User: The target is a YncE family protein from Bacilli, possibly a single domain of it: MYSVKGTIGTGKGPHGIRISNDDLAFVANMNADTVSVLDVENMKEIKKIQVGNAPVQTAVTSNGEKLLVSLSETDELAIVDLATEAITKLPVGTTPIQMFIQSDDQFAYVANQGNREKPGNTVSRIDLESNEVSAIIKVGNGAHGVVVEKADKFVYVTNMFDNTVSVIDTATNSEVKVIKVGENPNGVTFKN

The starting design is a 63-residue minibinder: MEDIDINKFLEEYLVKVDEDDDDIDLENLYYYNSDPFDDFELYLSDDDEEVLVVYKDEVIVFE

Modelled complex:
Amino acid sequence: MYSVKGTIGTGKGPHGIRISNDDLAFVANMNADTVSVLDVENMKEIKKIQVGNAPVQTAVTSNGEKLLVSLSETDELAIVDLATEAITKLPVGTTPIQMFIQSDDQFAYVANQGNREKPGNTVSRIDLESNEVSAIIKVGNGAHGVVVEKADKFVYVTNMFDNTVSVIDTATNSEVKVIKVGENPNGVTFKN
Amino acid sequence: MEDIDINKFLEEYLVKVDEDDDDIDLENLYYYNSDPFDDFELYLSDDDEEVLVVYKDEVIVFE
Repeated sequence: MYSVKGTIGTGKGPHGIRISNDDLAFVANMNADTVSVLDVENMKEIKKIQVGNAPVQTAVTSNGEKLLVSLSETDELAIVDLATEAITKLPVGTTPIQMFIQSDDQFAYVANQGNREKPGNTVSRIDLESNEVSAIIKVGNGAHGVVVEKADKFVYVTNMFDNTVSVIDTATNSEVKVIKVGENPNGVTFKN
Repeated sequence: MEDIDINKFLEEYLVKVDEDDDDIDLENLYYYNSDPFDDFELYLSDDDEEVLVVYKDEVIVFE
């Protein structure tokens, strides 16, 4: 049973949010070209990071060293070194939205959604040591929500335009199962 | 303007994937469609201890 503890201000047009192991929240401010860094324990914004145009979602490595930001209007992934705030930008697929980082920080998986007129149907795998795209994995149309299970064996991706969930085997970088679900799934998660 | 009832969302709008597989972990996997809540983004931690929601122009922290 959850109740409201409080609210924290951000930049303009906040969207995706992820939390680091140090209880820092990273919120993409789509209309301000920044990511807000929030101290959740103390309920305050501690800084903003300039990241690029129209950021949509964030992900942070478990070691706290890198911040990934999807730049869906330019079809790029920004990788931010959190110690220096230096940024590398990578081309990915069309309209990258959600992403998730493996528990061992070696790879991240970026869903390339496209739109209903020109659907995206891929997940980009990012090698976080080299900051490069290391695989392009075919999934269903409108790839959106992404989660990786704790053993880093499987990736689960919602295909929003197909009403399915893809399961990717990380050992082969291939879709190994497609599950029919309800309409317009835009999120996927584990919950106890 | 409607406030987010996070307990109702977690109980009623998260849909359990009702499928089993001998090799693929599908236990406790859920999907959702947040479109009815316009401008809604959810964070739920692995241990269900942290719930944060981006809604409208702010982050809502739950306990």

Where does it sit?

Advisor: Mostly along strands near the target's two ends. Binder residues 59–63 pair with the backbone of target S3–I8, and binder 28–32 with target N186–K191. A binder loop lies across target F154, Y156, K177 and I179. All structures and binding effects here are inferred by computation, not observed.

User: What does the candidate D25Y + Y32H + F62W do to the binder?

Advisor: Loop residue D25 hydrogen-bonds through its backbone to target Y156, strand residue Y32 pairs with target N186 and G187, and F62 rests against target Y2, S3 and V4. The swaps give a predicted loss. W62 keeps its neighbours, but the pose shifts, Y25 moves to target T189 and K191, and H32 has no steady contact. Losing the pairing at 32 may contribute.

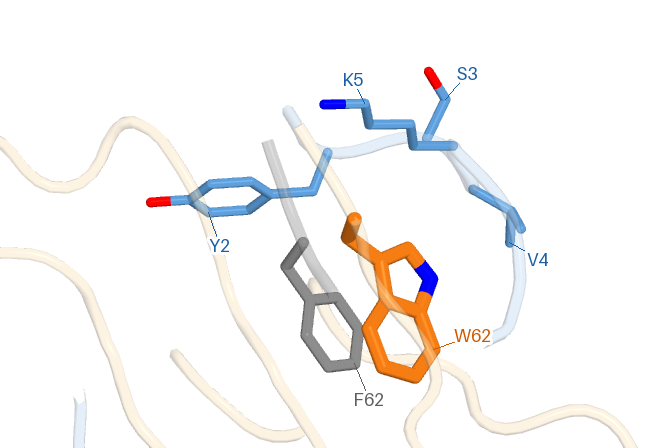
F62W beside target Y2, S3, V4 and K5, with the old side chain gray, the new one orange and target residues blue. Only one of the repeated predictions is pictured each time, with dashes for its possible hydrogen bonds; a bond that most other predictions lack is treated as absent in the text.

User: And I24L + V61T?

Advisor: I24 lies against target F154, V167 and K177, while V61 pairs with target K5 and G6 and touches I8 and M43. This candidate is inferior by the score. L24 loses K177, and T61 gains a hydrogen bond to G6 but loses I8. A hydroxyl may suit that greasy spot poorly.

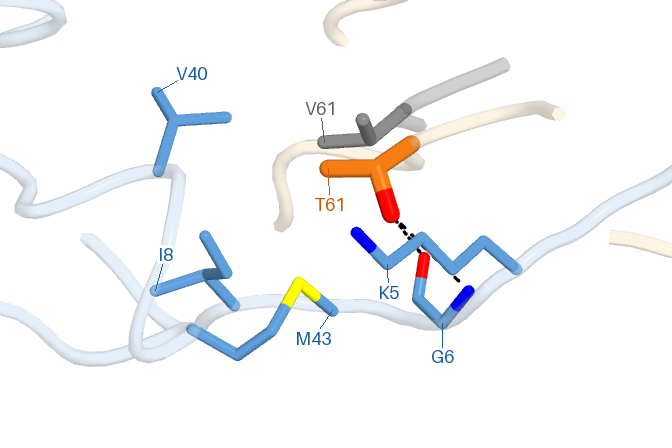
V61T with target K5, G6, I8 and M43.

User: What about I24V + I60L + E63R?

Advisor: Besides I24, this changes two residues of the last strand: I60, against target V4 and T7, and E63, which pairs with target S3 and touches K5. The predicted loss is large, and no reliable pose emerges. Arginine might repel K5, but there are no trustworthy contacts to check.

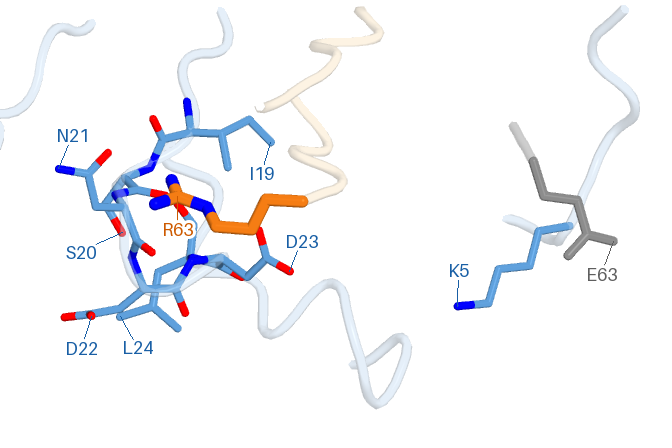
E63R laid onto the earlier design's pose, near target K5, D22 and D23.

User: How does Y31T + Y43E fare?

Advisor: Both sit in strands. Y31 touches target V181 and hydrogen-bonds to the G182 backbone, and Y43 lies on target R18 and I19. The pair is predicted to be deleterious. T31 touches only V188, while E43 forms a salt bridge with R18 and a hydrogen bond to I19. These apparently do not repay the loss of two rings.

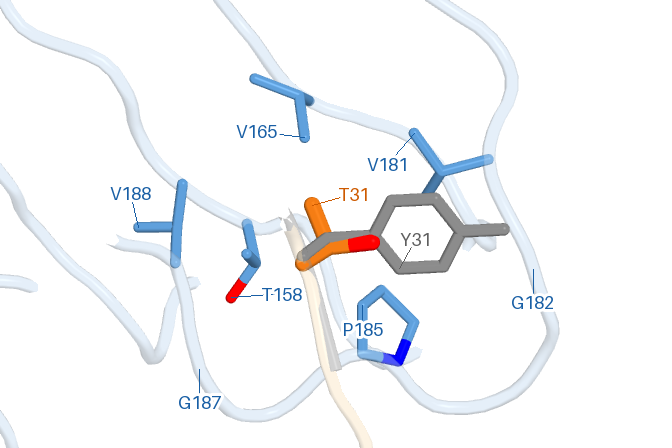
Y31T with target V181, G182 and V188.

User: What happens with L14M + F62Y?

Advisor: Loop residue L14 touches target K191, and F62 covers target Y2, S3 and V4. This is a predicted gain and becomes the working design. Both new side chains keep the same partners, so the contacts leave the improvement unexplained.

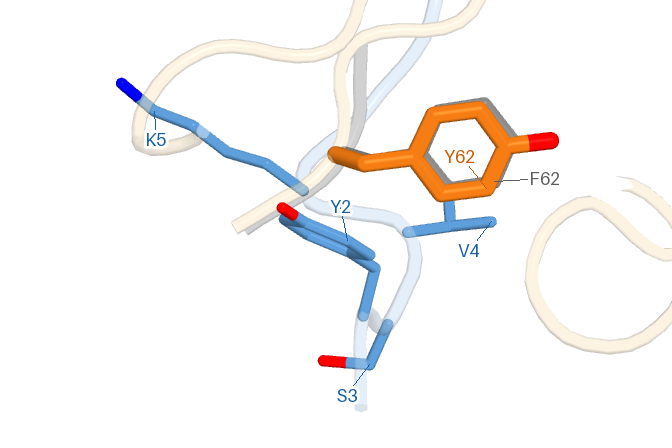
F62Y with target Y2, S3, V4 and K5.

User: From there, I24F + D57I?

Advisor: I24 still sits against target F154, V167 and K177, and loop residue D57 touches target P14. The candidate is far inferior by the score, with no dependable pose. A rigid ring may fit badly at 24, though burying or removing polar character at 57 could matter just as much.

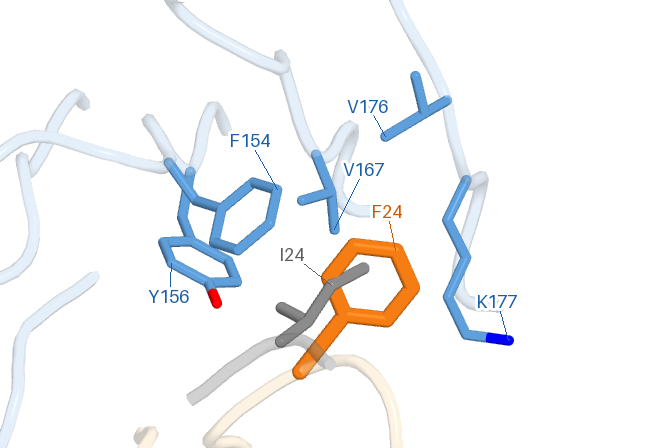
I24F with target F154, Y156, V167 and K177.

User: And I24L + D25L + E63R?

Advisor: I24 and D25 hold the loop by target F154 and Y156, and E63 lies beside target K5. Together the swaps are predicted to be strongly deleterious. The pose shifts, taking L24 to target Y156, V188 and F190, and L25 to T189 and K191. R63 puts a positive charge near K5, a plausible penalty.

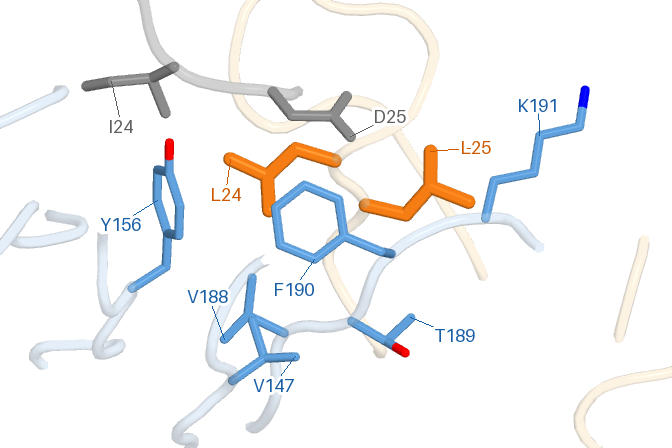
I24L + D25L, with the old binder laid onto the new pose, near target Y156, V188, F190 and K191.

User: What does V15I + E19D + Y43E do?

Advisor: V15 has no steady target contact, loop residue E19 forms a salt bridge with target K177, and Y43 lies on target R18 and I19. The result is a large predicted loss. I15 stays clear of the target, D19 keeps the bridge, and E43 again bridges to R18. These contacts hardly explain so large a drop.

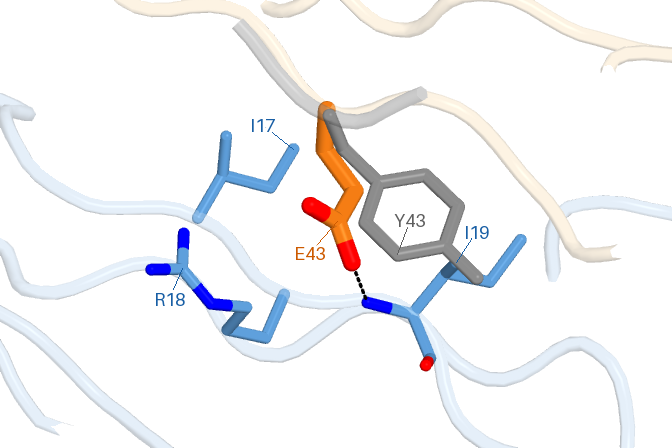
Y43E with target I17, R18 and I19.

User: How about D23E + D35Y?

Advisor: These loop residues only graze the target, D23 at F154 and D35 at N186. The candidate is inferior by the score. E23 still grazes F154, and Y35 finds no steady partner. Nearby, binder N33 loses target N184 and binder S34 loses its backbone bond to N186, suggesting a disturbed loop.

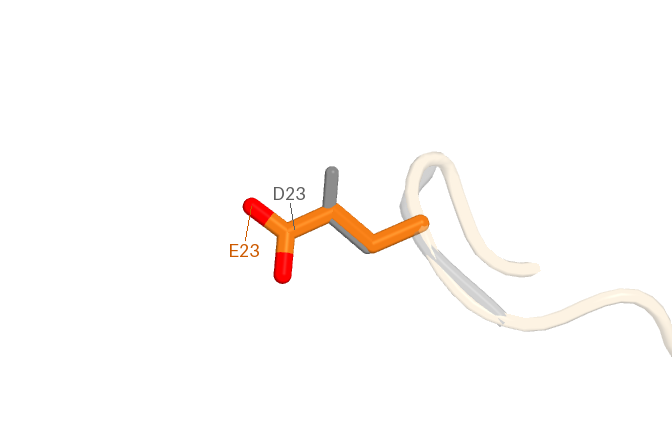
D23E, with no target residue close enough to draw.

User: And Y31V + V54I + E63R?

Advisor: Y31 meets target V181 and G182, strand residue V54 lies on target P14, H15 and I17, and E63 neighbours target K5. A predicted loss follows. V31 touches V181 and P185, and I54 adds G16, but binder E41 loses its hydrogen bond to H15. R63 again approaches K5, so repulsion is a recurring suspect.

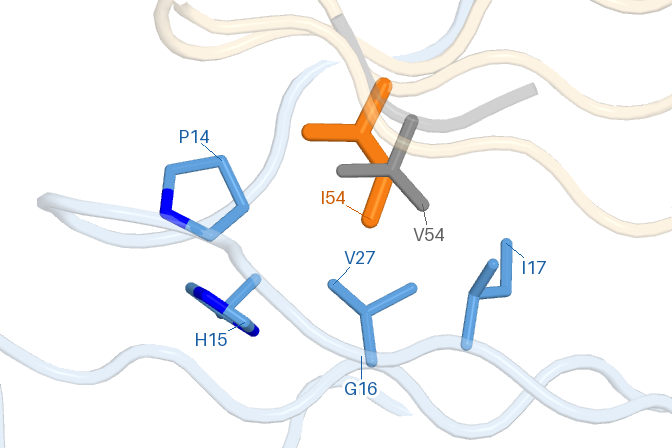
V54I with target P14, H15, G16 and I17.

User: What comes of N28G + Y31V + S34T?

Advisor: Loop residue N28 pairs with the target K191 backbone, Y31 meets target V181 and G182, and S34 hydrogen-bonds to target N186. The set is predicted to be beneficial and becomes the working design. G28 and T34 keep those bonds, V31 nestles against V181 and V188, and binder Y32 gains T189. Valine suits both strands and hydrophobic neighbours, but Y31V also appeared in a loss, so it cannot take sole credit.

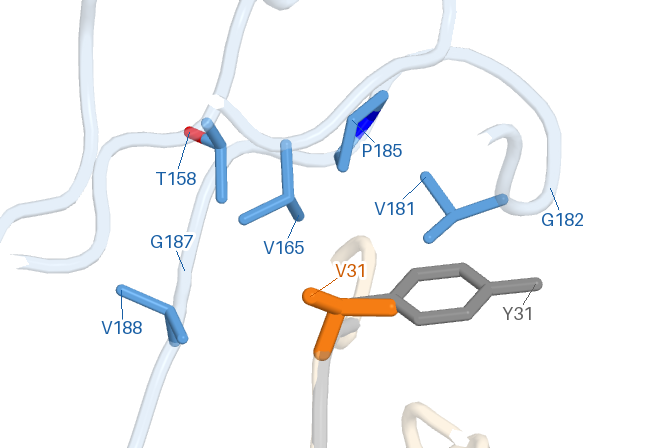
Y31V with target V181, P185 and V188.

User: Building on that, N33S + Y43L + L44D?

Advisor: N33 touches target N184, Y43 covers target R18 and I19, and its strand neighbour L44 rests on target K191. This is predicted to be deleterious. S33 makes only glancing contact, L43 leaves R18 for D23 and V40 while keeping I19, and D44 has no steady partner. Aspartate apparently cannot replace leucine's contact with that lysine, despite its opposite charge.

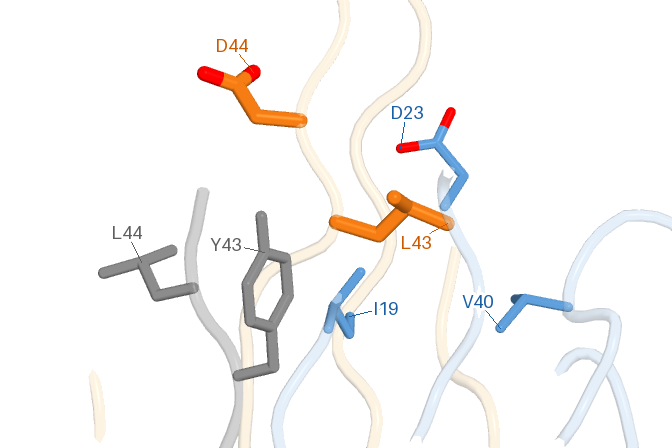
Y43L + L44D, with the old binder laid onto the new pose, near target I19, D23 and V40.

User: What about I24L + D25L + D35E?

Advisor: I24 touches target F154, V167 and K177, the D25 backbone bonds to target Y156, and D35 grazes target N186. The candidate is superior by the score and becomes the working design. Both leucines touch F154 and bond through their backbones to Y156. L25 also meets E149, while E35 stays peripheral. Covering the F154 ring may help. The same leucines accompanied a large predicted loss with E63R in an earlier design, so context seems to matter.

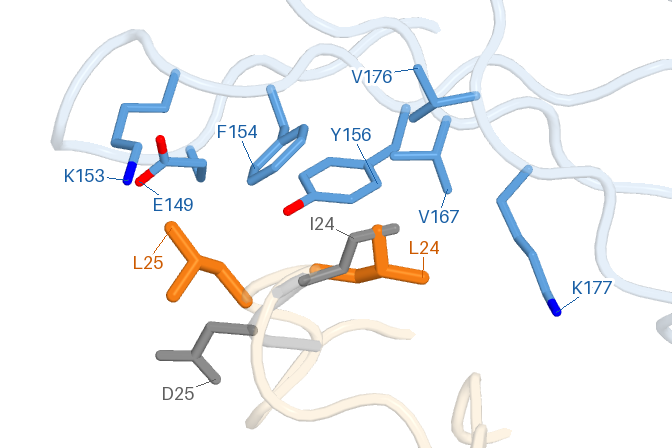
I24L + D25L with target E149, F154, Y156 and K177.

User: And N33D + T34S + Y62F?

Advisor: N33 bonds to the target E183 backbone and touches N184, T34 bonds to target N186, and Y62 covers target Y2, S3 and V4. It is a predicted loss. D33 bonds to N184 instead, S34 and F62 keep their partners, and binder Y32 loses T189. Two swaps undo parts of earlier gains, which hints at their value without isolating either.

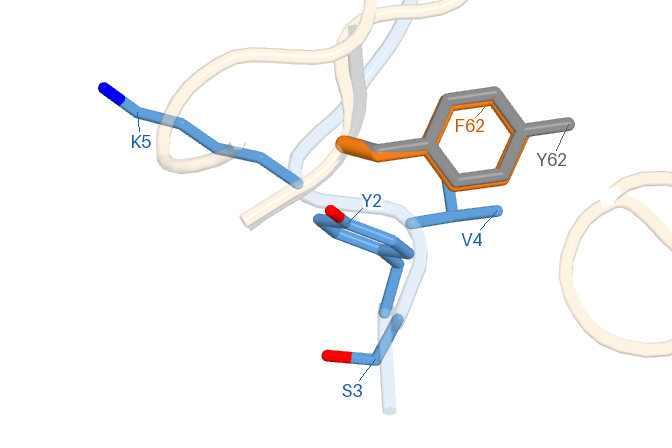
Y62F with target Y2, S3, V4 and K5.

User: How does Y30F + D48N do?

Advisor: Strand residue Y30 pairs with target T189 and touches K191, and loop residue D48 bonds to target Y2 and N192. The pair is predicted to be neutral, so the working design stays. F30 keeps its contacts, suggesting the hydroxyl is dispensable. N48 adds contact with K191 and another bond to N192, without evident benefit.

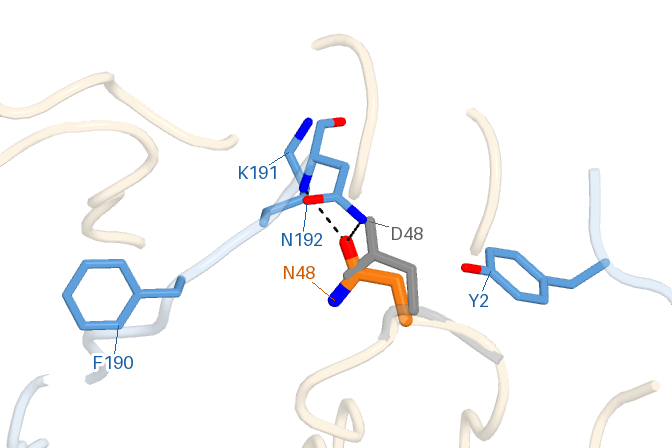
D48N with target Y2, F190, K191 and N192.

User: Which design is best overall?

Advisor: The one carrying L14M + I24L + D25L + N28G + Y31V + S34T + D35E + F62Y. It is far superior to the start by the score, with a confidently predicted interface.

Its sequence is: MEDIDINKFLEEYMVKVDEDDDDLLLEGLYVYNTEPFDDFELYLSDDDEEVLVVYKDEVIVYE

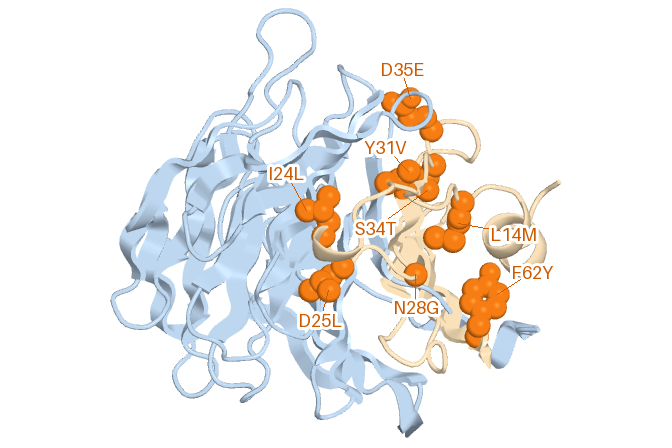
The final complex, with the target pale blue, the binder pale orange and side chains that differ from the start as orange spheres.

User: What does this target want from a binder?

Advisor: The predictions favor backbone pairing at both ends of the target: binder 59–63 along target S3–I8, and binder 28–32 along target N186–K191. Hydrophobic side chains support it, with binder L29 on target Y156, V188 and F190, V31 on V181 and V188, and V61 on I8 and M43. Binder L52 and V54 cover target I17.

The favored design also places leucines at binder 24 and 25 against target F154, an acid at 19 by target K177, threonine at 34 by target N186, and tyrosine at 62 over target Y2–V4. It retains Y43 on target R18 and L44 on target K191.

The predictions discourage arginine at binder 63 beside target K5, replacing Y43 even to gain a salt bridge, and valine or phenylalanine at 24. Every swap came with others, so these preferences are inferences from combinations.